Engineer: The target is DNA-directed RNA polymerase subunit Rpo6 from Thermoprotei: MAPIYKLRSKKLTRYEYARAVAARALQLALGAPPLIDIEELGLRDPVEIAREEVRRGVVPIIIRRRYASGEEELIPLSEAIIEQN

The starting binder is a nanobody, numbered sequentially along its chain: QVQLQESGGGLVQPGGSLRLSCAASGFSIRTYLMGWFRQAPGKEREFVAASNVYRGTTNYADSVKGRFTISTDNAKNTVYLQMNSLNSGDTAVYYCAASYRLNVPPSLLEYYQYWGQGTQVTVSS

Folding the sequences together gives this model.
């Protein structure tokens, strides 16, 4: 049996990505300071800011992924592979 | 369109100095992880230096620490690599690279999305 880390992908699913963006957008809407230079990037909308922060891997969120086996994997967003569409 | 253009390569004597430039367009270097890599003939591309705007830090390969300095000019959107005390082991094509990933190990080339064409540095005795 191959080691688990070689069989597991750090690529976020669409649902994991959407949940990360939504969670961060809510924090921003509630007044959390942005983690990126929004003025340089020309960003204002909390959802757009959150999307960019997640894409850049700067949000301190850990993705908890549960497999059918009952095993769980903790993936720091900073290490996740983010591919869209 | 994102582009990186290296310049400043050339022939230099051992012990000499050279400054490489990397002009970026299509993005602001202030919002990216910027790196220098190099590739000698028959070898794999290797990490040289990086400037991490998110952490406010610079990183160097052990083989160049104390001899090379990465710096930036945000007004010109240009990254520099000052190379001092050059030796034959520094002969390579030098590549500028950029990553939108701001919180990754800077030495790992798979995190860099954009690459320049390279500039040849030759240290001859």

Analyst: All structures and binding outcomes here come from computational prediction, not measurement.

Engineer: How does the binder substitution Y100→H alter the interaction?

Analyst: The predicted interaction is diminished. In CDR3, Y100 rests against target R55. Histidine keeps that contact and adds hydrogen bonds to the arginine and its backbone, so the contacts don't explain the decline. The starting design stays.

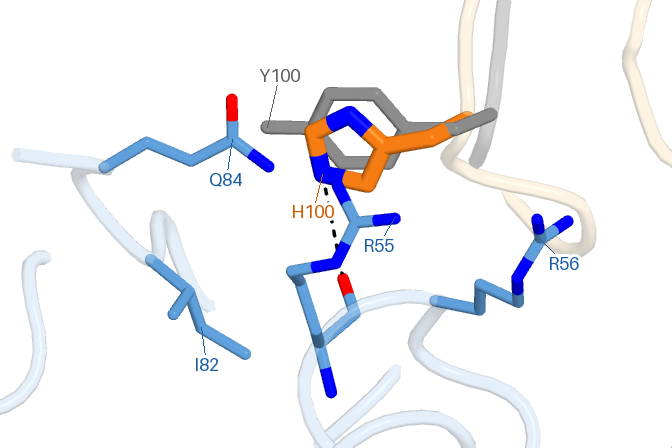
Y100→H near target R55 and R56, with the old side chain gray, the new one orange and target residues blue. Each close-up shows one of several predicted models, with close polar atoms joined by dashes; the discussion ignores those that don't recur across predictions.

Engineer: How would binding shift with Y100→H + R101→Q?

Analyst: It is predicted to strengthen, making this the best design so far. H100 hydrogen-bonds to target R55 and the I82 backbone. R101 lay against target R56 and bonded to the S78 and A80 backbone; Q101 bonds to the A80 and I82 backbone and leans on I82. Since histidine alone fares worse, glutamine appears to make the difference, perhaps by removing a positive charge beside the target's arginines.

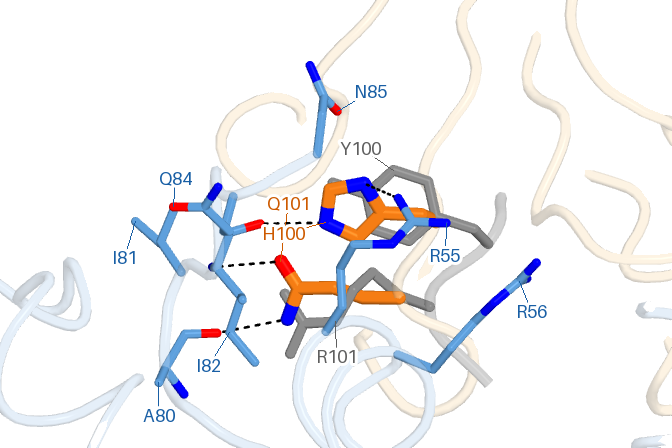
Y100→H + R101→Q near target R55, R56, A80 and I82.

Engineer: Would H100→Y + Q101→K + Y111→F make that binder better?

Analyst: Probably not; it looks worse. Positions 100 and 101 lose their bonds to the target's I82 backbone, and lysine puts positive charge back beside target R56. Y111, also in CDR3, hydrogen-bonded to target K10 and the E79 backbone while lying against E79 and I81. Phenylalanine lacks the hydroxyl and holds no lasting contact. Any of these changes could contribute.

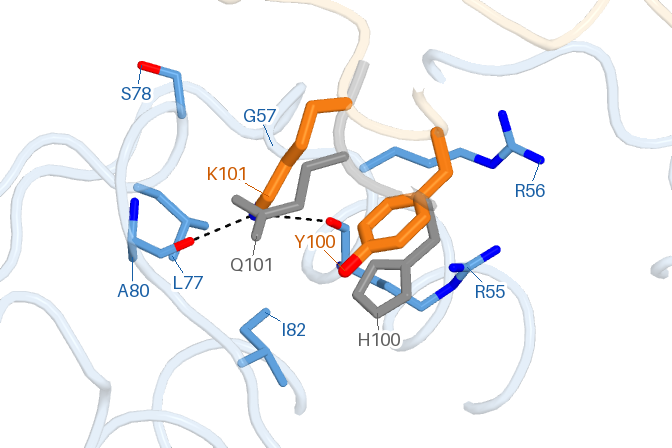
H100→Y + Q101→K near target R55, R56, A80 and I82.

Engineer: Is binding enhanced by Y54→W?

Analyst: No, predicted binding is essentially unaltered. In CDR2, Y54 only grazes target L35, I36 and D37. The larger tryptophan settles against target V58, but hydrogen bonds from binder Y32, Q113 and Y114 disappear, possibly offsetting that gain. Tyrosine stays.

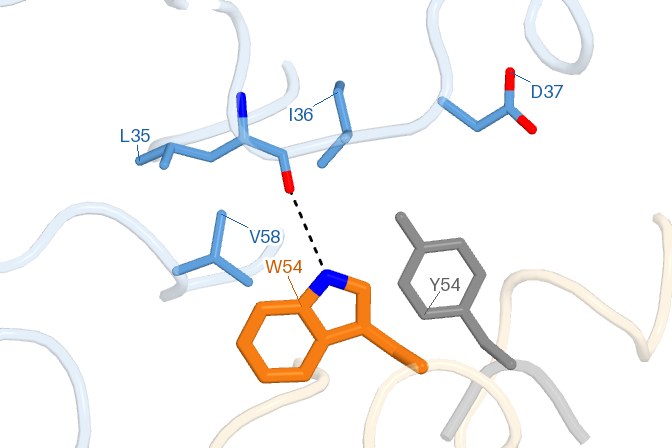
Y54→W near target L35, I36, D37 and V58.

Engineer: What does H100→R + N103→S + Y111→Q do to the interaction?

Analyst: It is greatly diminished in the prediction, with no reliable placement of the binder. N103 in CDR3 had only glancing contacts, whereas H100 and Y111 both hydrogen-bonded to the target. Replacing those two is the likelier cause, though this trial cannot separate them.

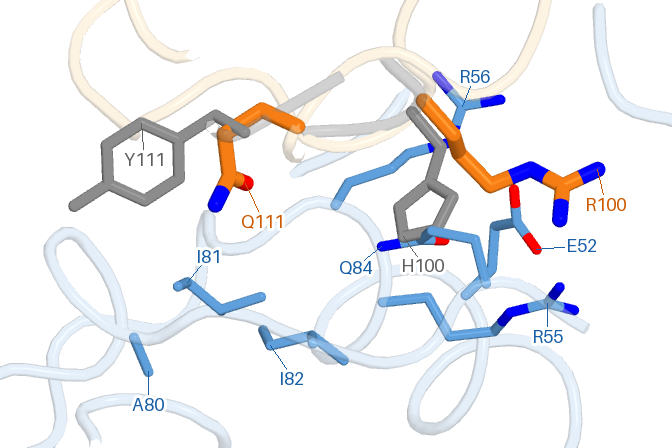
H100→R + Y111→Q near target R55, R56, I81 and I82.

Engineer: How would binding shift with Y111→S alone?

Analyst: It is expected to weaken greatly. Serine only brushes target I81, giving up tyrosine's hydrogen bonds to K10 and E79 and its snug fit against E79 and I81. A hydroxyl seems insufficient without the ring that extends its reach and covers the surface.

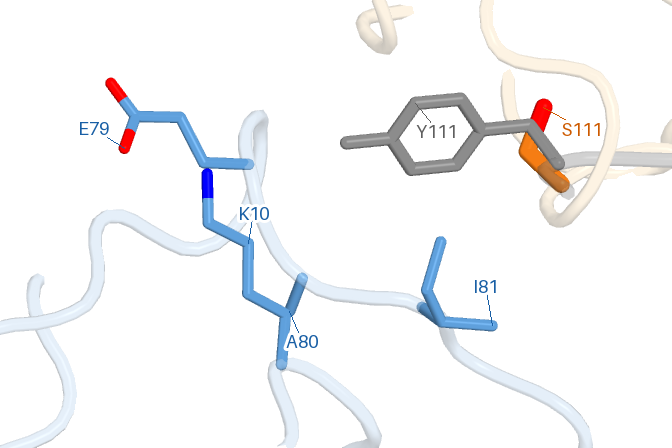
Y111→S near target K10, E79 and I81.

Engineer: Would H100→R alone make the binder better?

Analyst: Probably not; it looks far worse. Arginine still lies against target R55, but histidine's hydrogen bond to it gives way to like charges at close range. A bond to the target's Q84 backbone replaces the one to I82. Repulsion plausibly contributes, since histidine can remain neutral here and arginine stays charged.

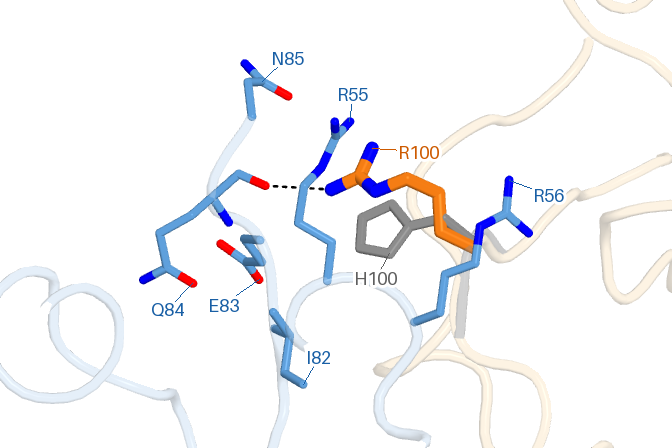
H100→R near target R55, I82 and Q84.

Engineer: Is binding enhanced by Y32→F + L102→Q?

Analyst: No, predicted binding is diminished. In CDR1, Y32 hydrogen-bonded to target R55 and rested on R56; phenylalanine scarcely meets either. In CDR3, L102 nestled against target R56 and V58, with a backbone-to-backbone bond to R56, which polar glutamine merely skims. Either loss could matter.

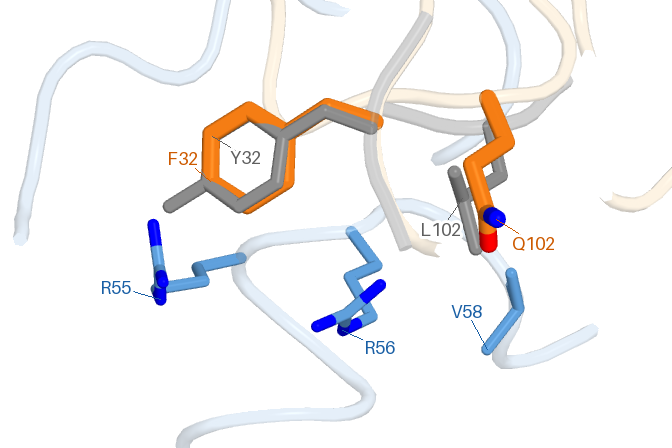
Y32→F + L102→Q near target R55, R56 and V58.

Engineer: How does H100→N + N103→S + E110→K alter the interaction?

Analyst: The modelled interaction is greatly diminished, and the binding position becomes uncertain. E110 in CDR3 formed a salt bridge with target K10 and touched I81, so lysine would set positive against positive. That is a plausible cause, but the ring of H100 is removed too, and no substitution is isolated.

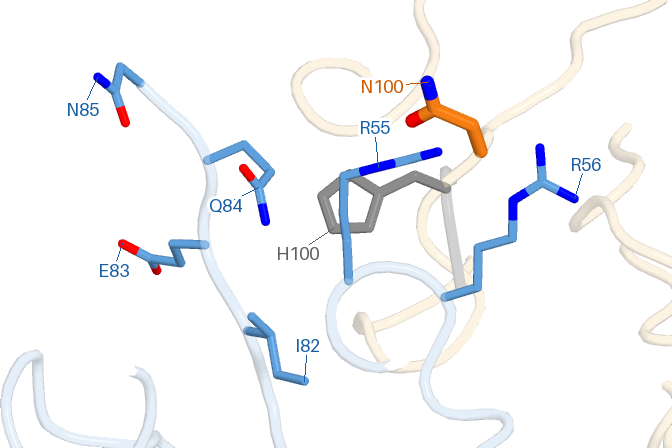
H100→N near target R55, R56 and I82.

Engineer: How would binding shift with Y54→V + E110→S + Y114→F?

Analyst: It would likely weaken a great deal. Valine loses even tyrosine's light touch around target L35. Serine gives up the salt bridge to target K10 and most of the I81 contact. At the end of CDR3, phenylalanine trades a hydrogen bond to target N85 for contact with Q84. The salt bridge is again a suspect, but unproven.

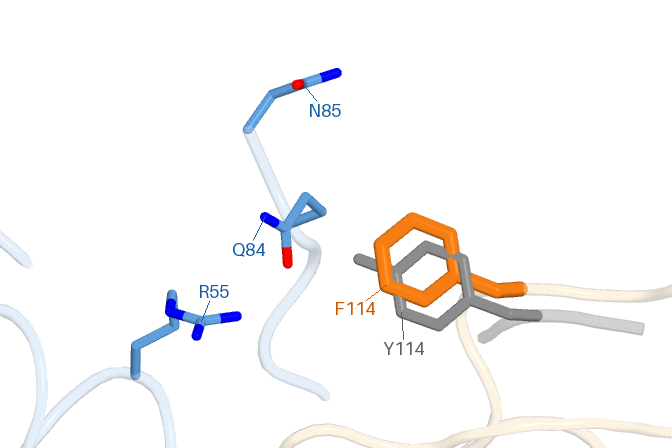
Y114→F near target R55, Q84 and N85.

Engineer: Would Y111→D make the binder better?

Analyst: Probably not; it looks far worse, and no dependable binding arrangement emerges. Aspartate could in principle attract target K10, but it is short, cannot cover I81 as tyrosine does, and would bring negative charge near E79. As with serine, losing the ring may be what matters.

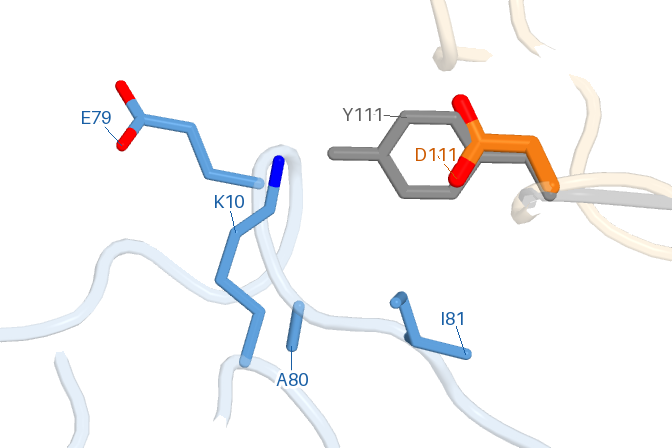
Y111→D, laid onto the earlier design's pose, near target K10, E79 and I81.

Engineer: Is binding enhanced by P105→D?

Analyst: Yes, predicted binding is enhanced, and this becomes the best design so far. Neither residue keeps contact with the target from this CDR3 position, and hydrogen bonds from binder T31, Y32 and Q113 are lost, so the contacts don't explain the gain. Removing proline might let the loop settle differently.

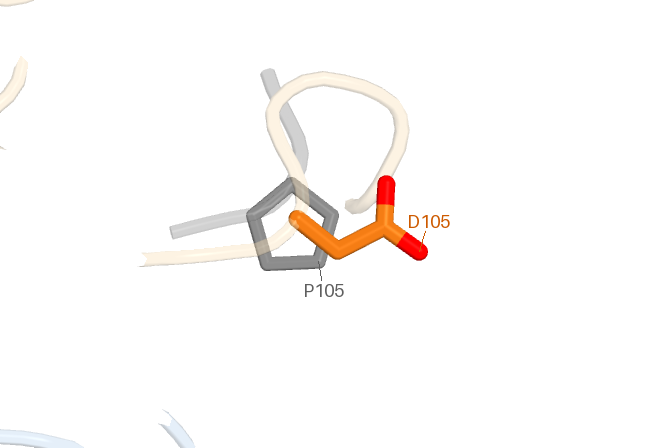
P105→D, with no target residue close enough to draw.

Engineer: What does N103→P do to the interaction?

Analyst: It is predicted to be greatly diminished. Asparagine lightly touches target R56, G57 and S78, and proline only S78. Farther along the loop, E110 and Y111 lose their salt bridge and hydrogen bond to target K10. Proline restricts the backbone and lacks an amide hydrogen, so it may distort CDR3.

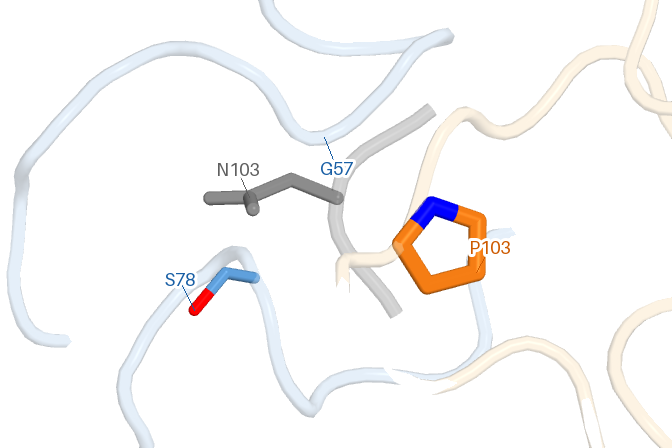
N103→P near target G57 and S78.

Engineer: How would binding shift with V53→K + Y54→W + V104→N?

Analyst: It would probably strengthen, and all three carry into the best design so far. By now Y54 bonds to the target's L35 backbone and sits against V58, and tryptophan does the same. Position 53 stays clear of the target, and 104 still just grazes S78. Elsewhere, Q101 gains contact with target R56 and N103 with V58, while Y111 loses its bond to K10. Tryptophan alone made little difference earlier, and no single substitution can take the credit.

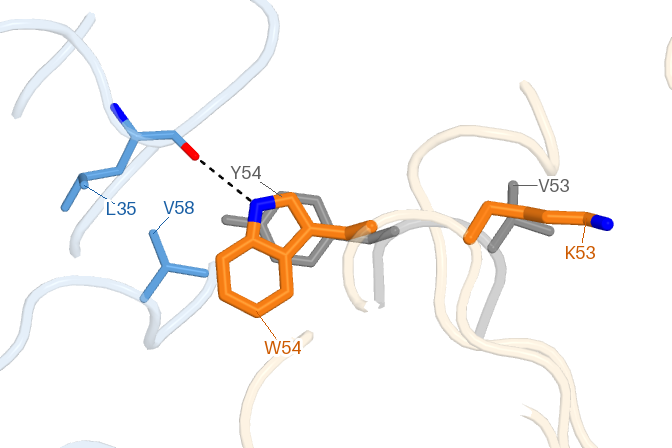
V53→K + Y54→W near target L35 and V58.

Engineer: Would W54→F make that binder better?

Analyst: Probably not; it looks worse. Phenylalanine keeps the contact with target V58 but loses the hydrogen bond to the L35 backbone, and Q101 slips off target R56. Tryptophan and tyrosine can each donate a hydrogen bond, which suggests this site favors a ring with a donor.

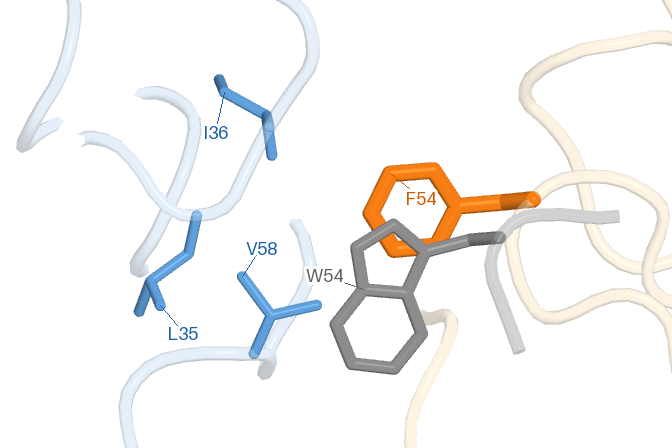
W54→F near target L35, I36 and V58.

Engineer: Is binding enhanced by Q101→M + Y111→S?

Analyst: No, predicted binding is greatly diminished, with no trustworthy docked position. Methionine lacks the amide with which glutamine can bond to the target's A80 and I82 backbone, and serine removes the ring lying against E79 and I81. Serine was already very costly alone, so methionine's share is unknown.

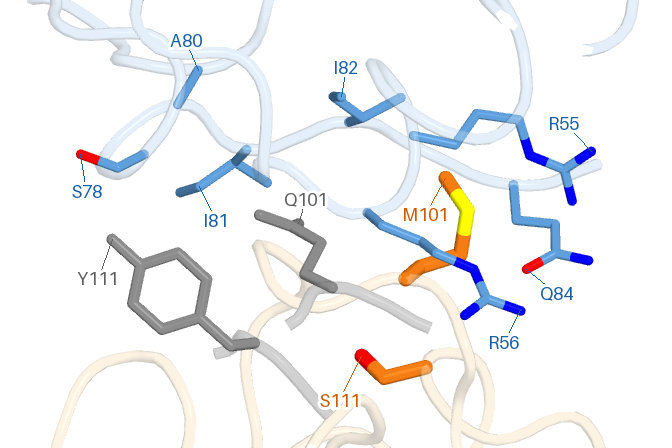
Q101→M + Y111→S near target R56, A80, I81 and I82.

Engineer: How does R30→Y + Y32→L alter the interaction?

Analyst: The computed interaction is greatly diminished. In CDR1, R30 formed a salt bridge with target E40, whereas uncharged tyrosine rests against D37. Leucine loses Y32's faint contact with target R55 and R56. Binder T31 also leaves E40, and H100 loses its bonds to the target backbone. The missing charge pair is a likely contributor, though the substitutions aren't separated.

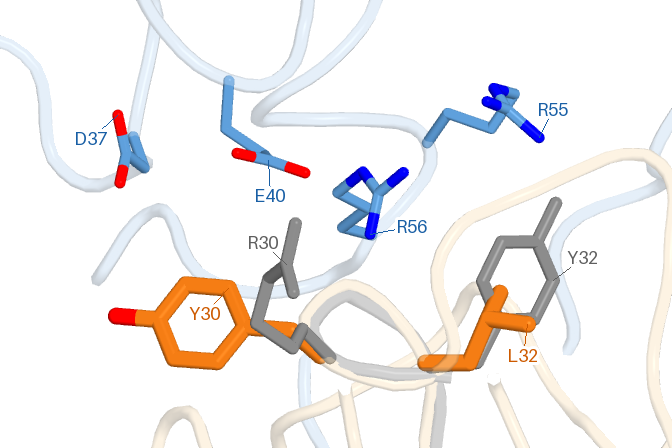
R30→Y + Y32→L near target D37, E40, R55 and R56.

Engineer: Which design is best overall?

Analyst: The one carrying V53→K + Y54→W + Y100→H + R101→Q + V104→N + P105→D. It is predicted to bind far better than the start, with a confidently modelled interface.

Its sequence is: QVQLQESGGGLVQPGGSLRLSCAASGFSIRTYLMGWFRQAPGKEREFVAASNKWRGTTNYADSVKGRFTISTDNAKNTVYLQMNSLNSGDTAVYYCAASHQLNNDPSLLEYYQYWGQGTQVTVSS

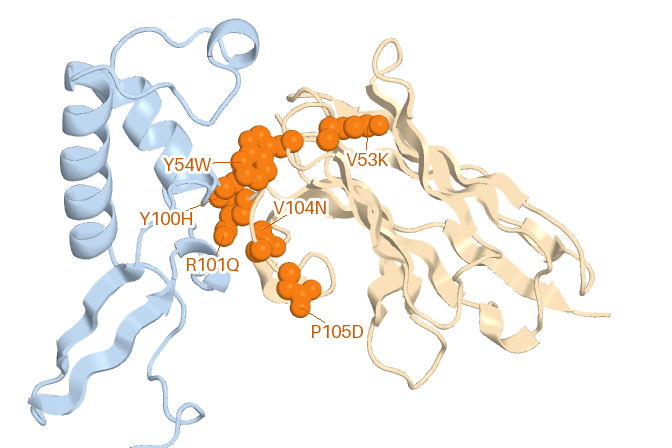
The whole final complex, with the target pale blue, the binder pale orange and side chains that differ from the start as orange spheres.

Engineer: What does this target want from a binder?

Analyst: The predictions favor neutral hydrogen-bonding side chains at binder positions 100 and 101, specifically histidine paired with glutamine, engaging target R55, R56 and the A80 and I82 backbone. Beside them, hydrophobic L102 covers target R56 and V58. Position 111 favors tyrosine against target E79 and I81, and position 54 an aromatic donor for the L35 backbone and V58.

At the edges, the favored designs pair binder R30 with target E40, supported by S28 and T31, and binder E110 with target K10, although those charges are only ever changed alongside other substitutions. The predictions argue against arginine at 100, proline at 103, phenylalanine at 54 and small polar residues at 111. They also favor aspartate over proline at 105, so loop residues away from the target deserve attention too.